# Designing a nanobody against an HPr domain-containing protein

Our target is an HPr domain-containing protein from Enterocloster: MRTRRNAMQYLEIYFKNMEEMVDFVRRANTVEADVDLQFGHILVDAKSIQGVLAMGCGCHAKAVVHSQDPEDLERLKAKA

Our starting nanobody, numbered sequentially rather than by an antibody scheme: QVQLQESGGGSVQAGGSLTLSCAASGYTDSIVLVGWFRQAPGKENEGVAAIFTSDDSTTYADSVKGRFTISRDNAKDTVYLRMNSLKPEDTAIYYCASVVRLGRGRIGPFYWGQGTQVTVSS

Predicted starting complex, target first:
Amino acid sequence: MRTRRNAMQYLEIYFKNMEEMVDFVRRANTVEADVDLQFGHILVDAKSIQGVLAMGCGCHAKAVVHSQDPEDLERLKAKA
Amino acid sequence: QVQLQESGGGSVQAGGSLTLSCAASGYTDSIVLVGWFRQAPGKENEGVAAIFTSDDSTTYADSVKGRFTISRDNAKDTVYLRMNSLKPEDTAIYYCASVVRLGRGRIGPFYWGQGTQVTVSS
Repeated sequence: MRTRRNAMQYLEIYFKNMEEMVDFVRRANTVEADVDLQFGHILVDAKSIQGVLAMGCGCHAKAVVHSQDPEDLERLKAKA
Repeated sequence: QVQLQESGGGSVQAGGSLTLSCAASGYTDSIVLVGWFRQAPGKENEGVAAIFTSDDSTTYADSVKGRFTISRDNAKDTVYLRMNSLKPEDTAIYYCASVVRLGRGRIGPFYWGQGTQVTVSS
């Protein structure tokens, strides 16, 4: 089994309000690879609007992108 | 396409209560979240409360927890915001907004109502 198939890209994010969180979930849903959001030691599916909003705004998170494609990371940075 | 119509805004004394309504029409089966947002003069738009259509779970801004309650009437495609213990700082234009699922797991943009004014005087 090769660990490189699970290589990750990371993006640091601050969610100021609910609209930014919803907008991020929208962008995450345009990415074929799995995307997670890490809030401290809690990991939620970045494609789940309910899961992400349950964490609350006004917080820092780290997106974990399960691919090596740089375009996947860029899609998460752009506003929809 | 989803259309949203707010109602129930008005003027009230501090400590009073108001209930806002948001009636949705159009492709309402696609709505996954309905939220209330507010904008006071000179301030940024602020999310207030949201309700998820899958299980009616809710989330609130810290500034309104314990005072505001969001709820939904499944039969009428209507979402309510009951606002109790109102303060002058709650004065704002309140907007209803919805998020829709577009298919293939995609989430659409917010669809916004036109807003309803809430004024709380001391």

Every structure and binding change here comes from a computer model judging predicted interfaces, not from measurement.

## The CDR2 side

We begin with glycine in place of the nanobody's Asp55 and alanine in place of its Gly108. With these mutations, predicted binding falls. Neither design has a reliable pose, so contacts can't tell us why. The start remains our best so far, the incumbent.

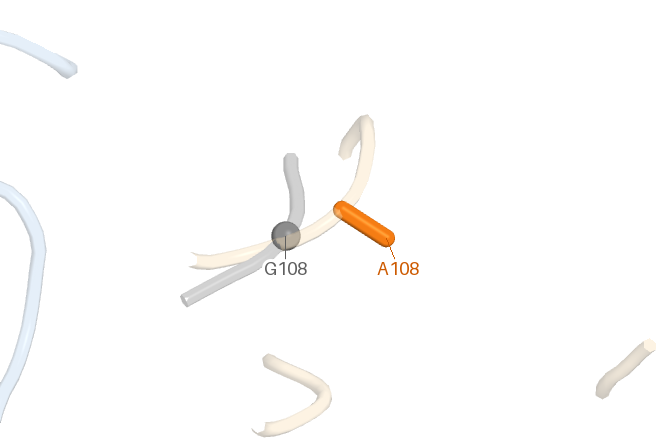
Alanine in place of Gly108, with the old binder overlaid on the new pose; close-ups show old side chains gray, new ones orange and target residues blue, though none is near enough here. Dashes in these pictures mark polar contacts in a single prediction; only those that persist from model to model count as bonds in the text.

Next comes aspartate in place of Ser57, in CDR2. Predicted affinity worsens. Again, we have no dependable pose to interpret.

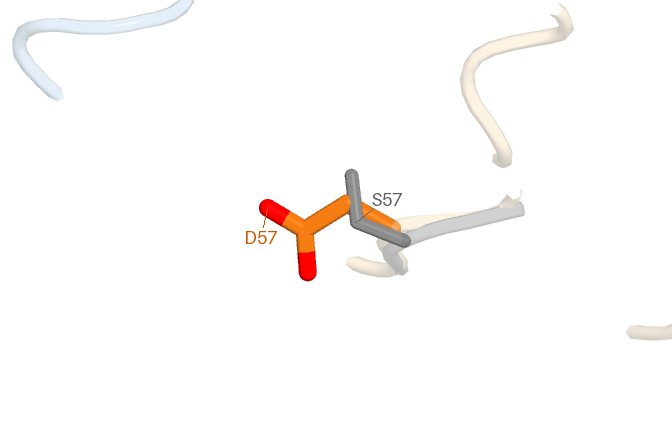
Aspartate in place of Ser57, old binder overlaid, with no target residue in range.

Now take valine in place of Ala50, also in CDR2. This variant is predicted to bind more strongly, and becomes the incumbent. A credible pose appears, with Val50 grazing the target's Met18. So light a touch hardly explains the gain; perhaps the larger side chain steadies the binding surface.

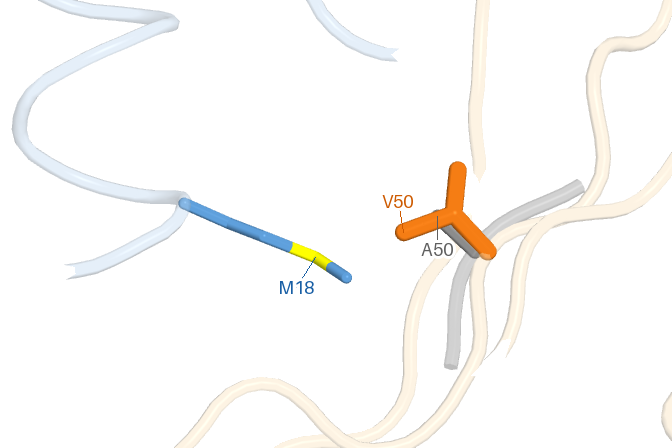
Valine in place of Ala50, with target Met18.

Round four combines valine in place of Leu33, isoleucine in place of Phe52 and histidine in place of Ser57. The computed outcome is strongly negative for binding, and the pose becomes uncertain. In the incumbent, CDR1's Leu33 brushes target Ile49 and Leu53, Phe52 rests against target Gln50 and Leu53, and Ser57 hydrogen-bonds to that glutamine. We can't single out a culprit.

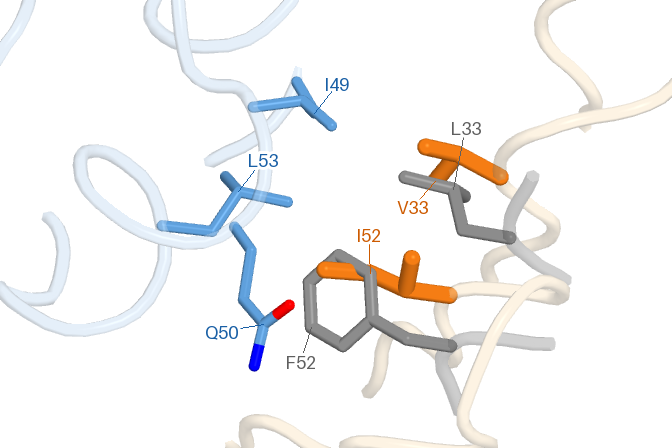
Isoleucine in place of Phe52 and valine in place of Leu33, with target Ile49, Gln50 and Leu53.

What about valine in place of Thr59, in CDR2? Binding-wise, the modelled variant is improved, so we keep it. Threonine only skims the target's Met18 and Leu53. Valine packs against that leucine, while our Phe52 gains contact with target Ile49. Trading a hydroxyl for a methyl plausibly suits this greasy patch.

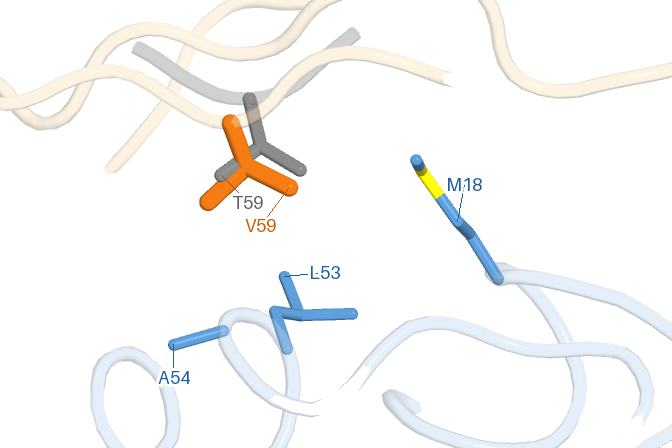
Valine in place of Thr59, with target Met18, Leu53 and Ala54.

## CDR3 and the neighbouring loops

Round six brings glutamine in place of both Phe52 and Gly108, and tryptophan in place of Phe110. Predicted binding falls sharply, leaving no trustworthy pose. Beyond Phe52's packing, this puts at risk Gly108's backbone hydrogen bond to target Arg26 and Phe110's contact with target Glu19 and Val22.

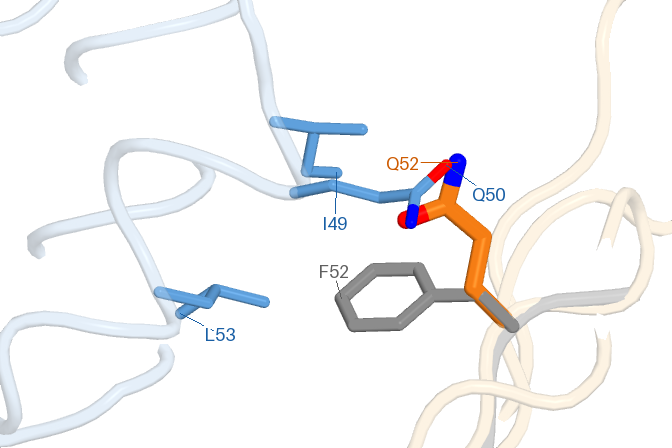
Glutamine in place of Phe52, overlaid on the earlier pose, with target Ile49, Gln50 and Leu53.

Within CDR3, we try glycine in place of Arg104 and leucine in place of Arg106. Expected affinity improves, and both carry forward. Position 104 makes no stable target contact either way, and leucine leans on target Thr30 just as arginine does. The contacts don't explain it, though shedding positive charge near the target's Arg26 might help.

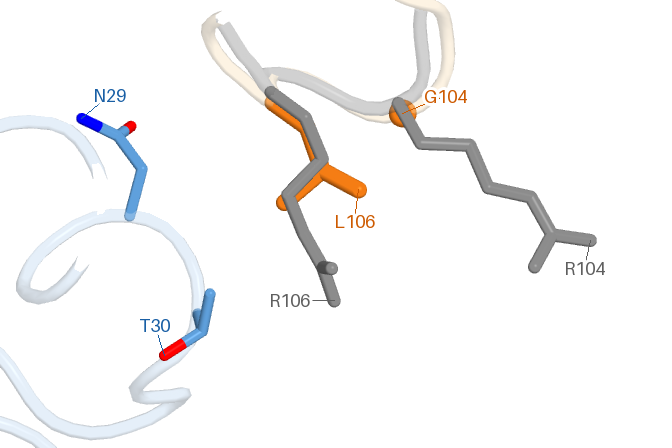
Leucine in place of Arg106 and glycine in place of Arg104, with target Asn29 and Thr30.

Then we have methionine in place of Leu33, asparagine in place of Asp55 and leucine in place of Phe110. The variant is expected to bind more strongly, and takes over as incumbent. Leu33 by now packs against target Ile49; flexible methionine reaches Leu53 too, and our Val99 also settles against Ile49. Asn55 gives up aspartate's hydrogen bond to target Gln50, while Leu110 retains contact with target Glu19 and Val22. Broader hydrophobic packing may outweigh the lost bond, but the three mutations share the credit.

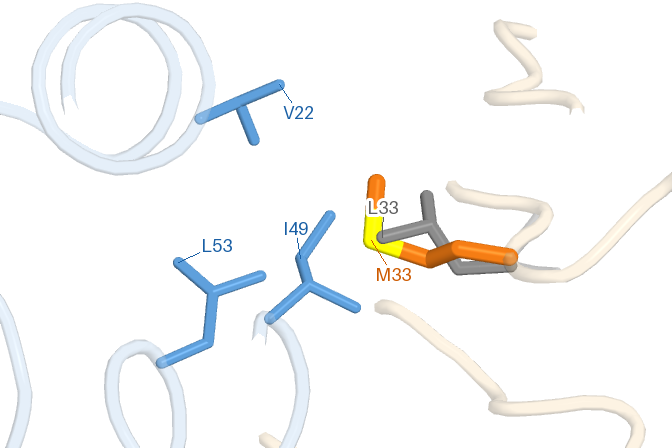
Methionine in place of Leu33, with target Val22, Ile49 and Leu53.

Round nine puts isoleucine in place of Val99, lysine in place of Ile107 and serine in place of Pro109. The computed result is heavily negative for binding, with no convincing pose. Besides Val99's contact, the incumbent has Ile107 packed against target Val25 and Arg26, its backbone hydrogen-bonded to that arginine, and Pro109 lying against it too. Lysine could bring charge repulsion, and serine could loosen the loop.

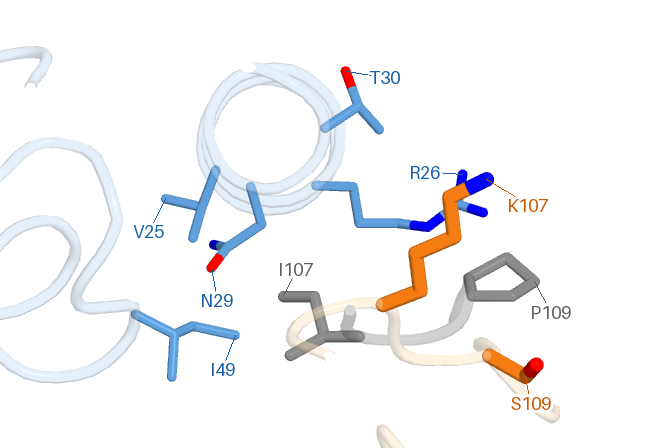
Lysine in place of Ile107 and serine in place of Pro109, overlaid on the earlier pose, with target residues including Val25 and Arg26.

We return to aspartate in place of Ser57, now with aspartate in place of Gly105. Predicted binding is impaired. Position 57 still hydrogen-bonds to target Gln50, and 105 still just grazes target Asn29, so the contacts offer no explanation. Both rounds with Asp57 fare worse, possibly because its charge is costly to bury.

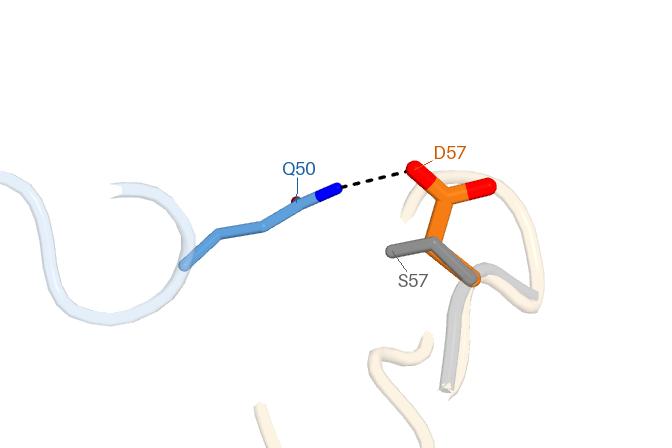
Aspartate in place of Ser57, with target Gln50.

Consider histidine in place of Ser57, asparagine in place of Ile107 and leucine in place of Pro109. Together, they send predicted binding steeply down, and the pose is no longer reliable. They could disturb both the hydrogen bond to target Gln50 and the packing around target Arg26.

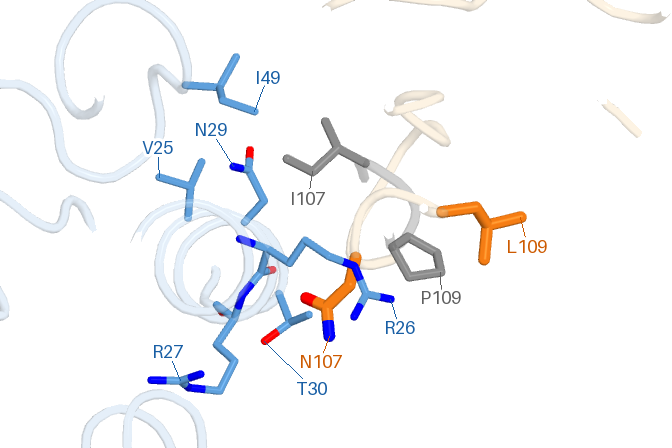
Asparagine in place of Ile107 and leucine in place of Pro109, overlaid on the earlier pose, with target residues including Val25 and Arg26.

Round twelve pairs phenylalanine in place of Ile107 with leucine in place of Pro109. Modelled affinity worsens greatly, again without a dependable pose. Both newcomers are hydrophobic, so greasiness alone seems insufficient beside target Arg26. Proline's rigidity may matter, though it is never changed alone.

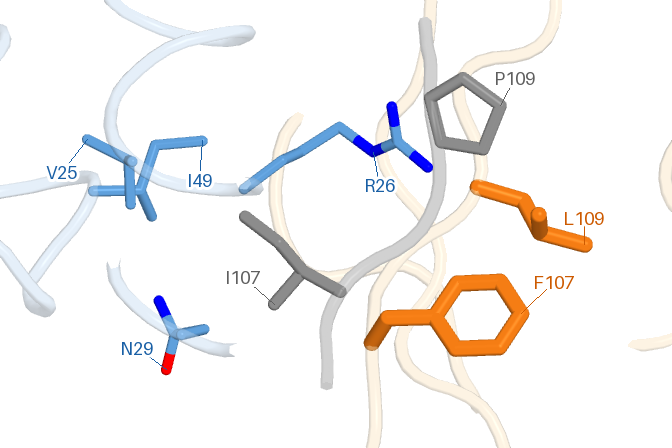
Phenylalanine in place of Ile107 and leucine in place of Pro109, overlaid on the earlier pose, with target residues including Val25 and Arg26.

## Around the target's Ile49

Here is a single mutation, alanine in place of Met33. The variant is predicted to bind far less strongly, and its pose is in doubt. Methionine spans target Ile49 and Leu53, and a lone methyl group presumably can't fill that space.

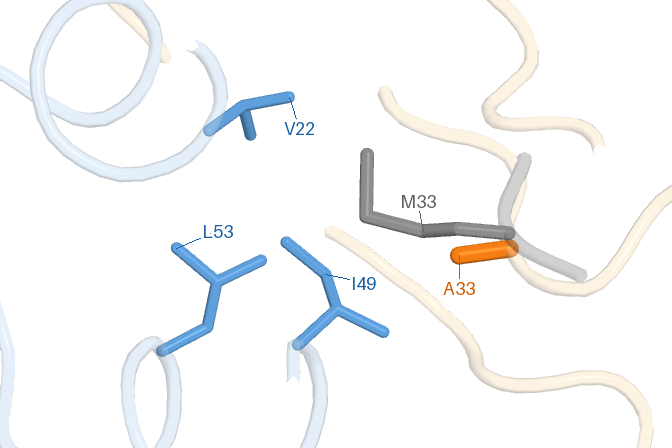
Alanine in place of Met33, with target Val22, Ile49 and Leu53.

Next is glutamine in place of Phe52, this time alone. The computed effect on binding is strongly negative, and no firm pose remains. The ring covers target Ile49, Gln50 and Leu53. Since the variants with glutamine and isoleucine all fare badly, a broad aromatic face may be what counts.

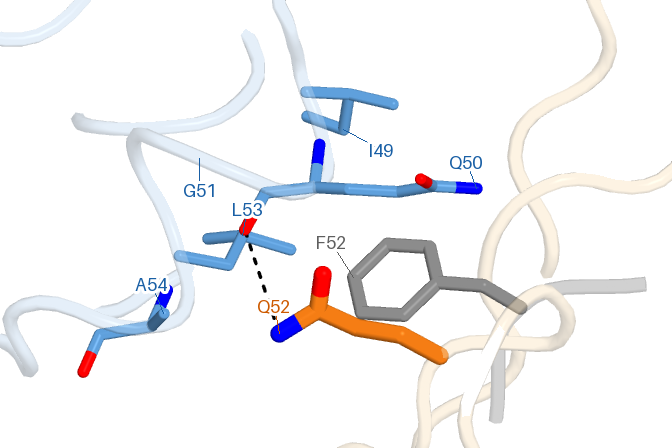
Glutamine in place of Phe52, with target residues including Ile49, Gln50 and Leu53.

## Beside the target's Arg26

Now for valine in place of Ile107. Binding-wise, the prediction is that this variant is impaired. One carbon shorter, valine still packs against target Arg26, but loses both the contact with target Val25 and the backbone hydrogen bond.

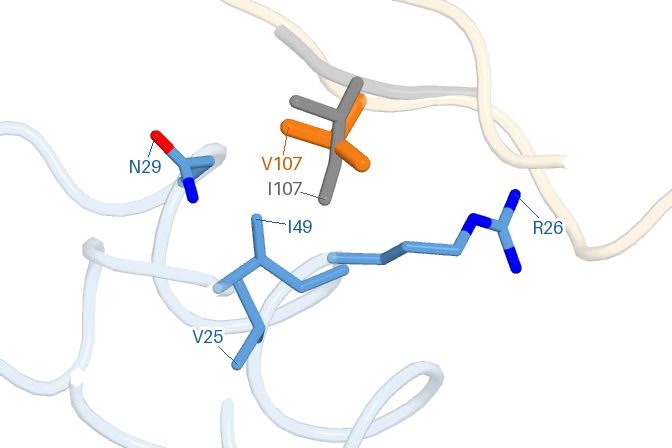
Valine in place of Ile107, with target residues including Val25 and Arg26.

Compare leucine in place of Ile107, together with glutamate in place of Gly105. Predicted binding stays about level, and the incumbent stands. Leucine loses isoleucine's packing but keeps the backbone bond to target Arg26, while glutamate, like glycine, only brushes target Asn29. That bond may matter more than the packing, although the second mutation clouds the comparison.

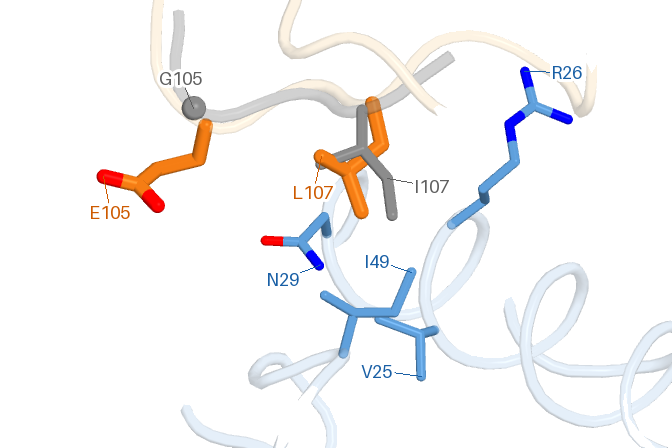
Leucine in place of Ile107 and glutamate in place of Gly105, with target residues including Val25, Arg26 and Asn29.

## Around the target's Leu53

Round seventeen has aspartate in place of Met33 and valine in place of Ser54. Expected affinity worsens markedly, with no credible pose. Ser54 hardly meets target Gln50, whereas Met33 packs against target Ile49 and Leu53. A short, charged side chain on that patch is the likelier problem.

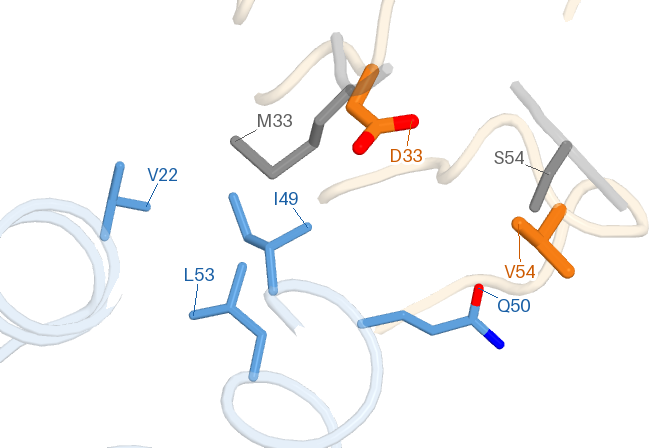
Aspartate in place of Met33 and valine in place of Ser54, overlaid on the earlier pose, with target Val22, Ile49, Gln50 and Leu53.

Take phenylalanine in place of Val50, with glutamate in place of Gly108. This variant is expected to bind much less strongly, and its pose is unresolved. A ring might crowd the spot where valine lightly touches target Met18 and Leu53. Alternatively, replacing glycine might strain the backbone that bonds to target Arg26.

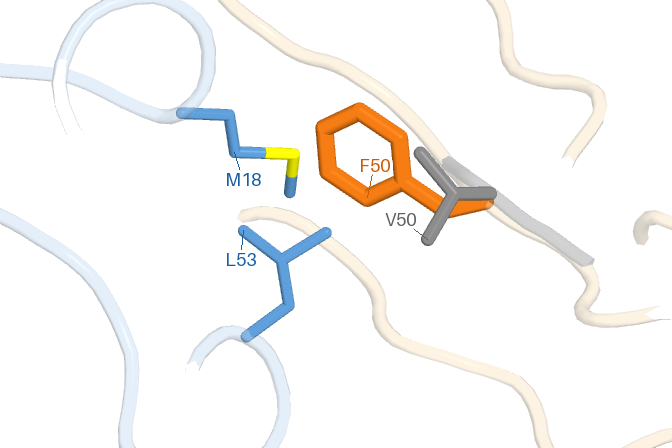
Phenylalanine in place of Val50, overlaid on the earlier pose, with target Met18 and Leu53.

## The whole interface

Our best design comes from round eight, carrying Met33, Val50, Asn55, Val59, Gly104, Leu106 and Leu110. Its modelled interface is confident, and its predicted binding is far better than the start's.

Here is its sequence: QVQLQESGGGSVQAGGSLTLSCAASGYTDSIVMVGWFRQAPGKENEGVAVIFTSNDSTVYADSVKGRFTISRDNAKDTVYLRMNSLKPEDTAIYYCASVVRLGGGLIGPLYWGQGTQVTVSS

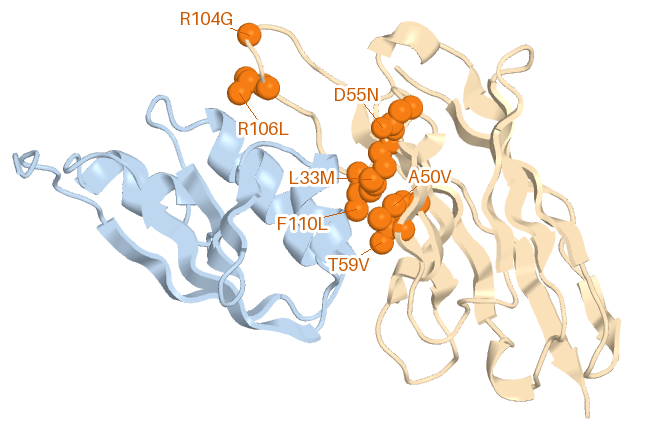
The final complex, target pale blue and binder pale orange, with side chains that differ from the start as orange spheres.

So what does this target want? The predictions favor hydrophobic cover over its Ile49 and Leu53: a long side chain at nanobody position 33, an aromatic ring at 52, and valines at 59 and 99, with another nearby at 50. Neutral Ser57 supplies a hydrogen bond to target Gln50.

Along the target's Arg26 helix, they favor isoleucine or perhaps leucine at nanobody position 107, then Gly108 and Pro109, preserving the backbone bonds to that arginine. Leu106 and Leu110 pack on either side. The framework contributes too, with Trp112 against target Glu19 and Glu44 forming a salt bridge to target Lys16, though neither is varied here.

The predictions argue against shrinking 33 or 107, making 52 polar, or putting aspartate at 57. On the less certain evidence of combined mutations, they also discourage charge at 33, bulk at 50, and replacing Gly108 or Pro109.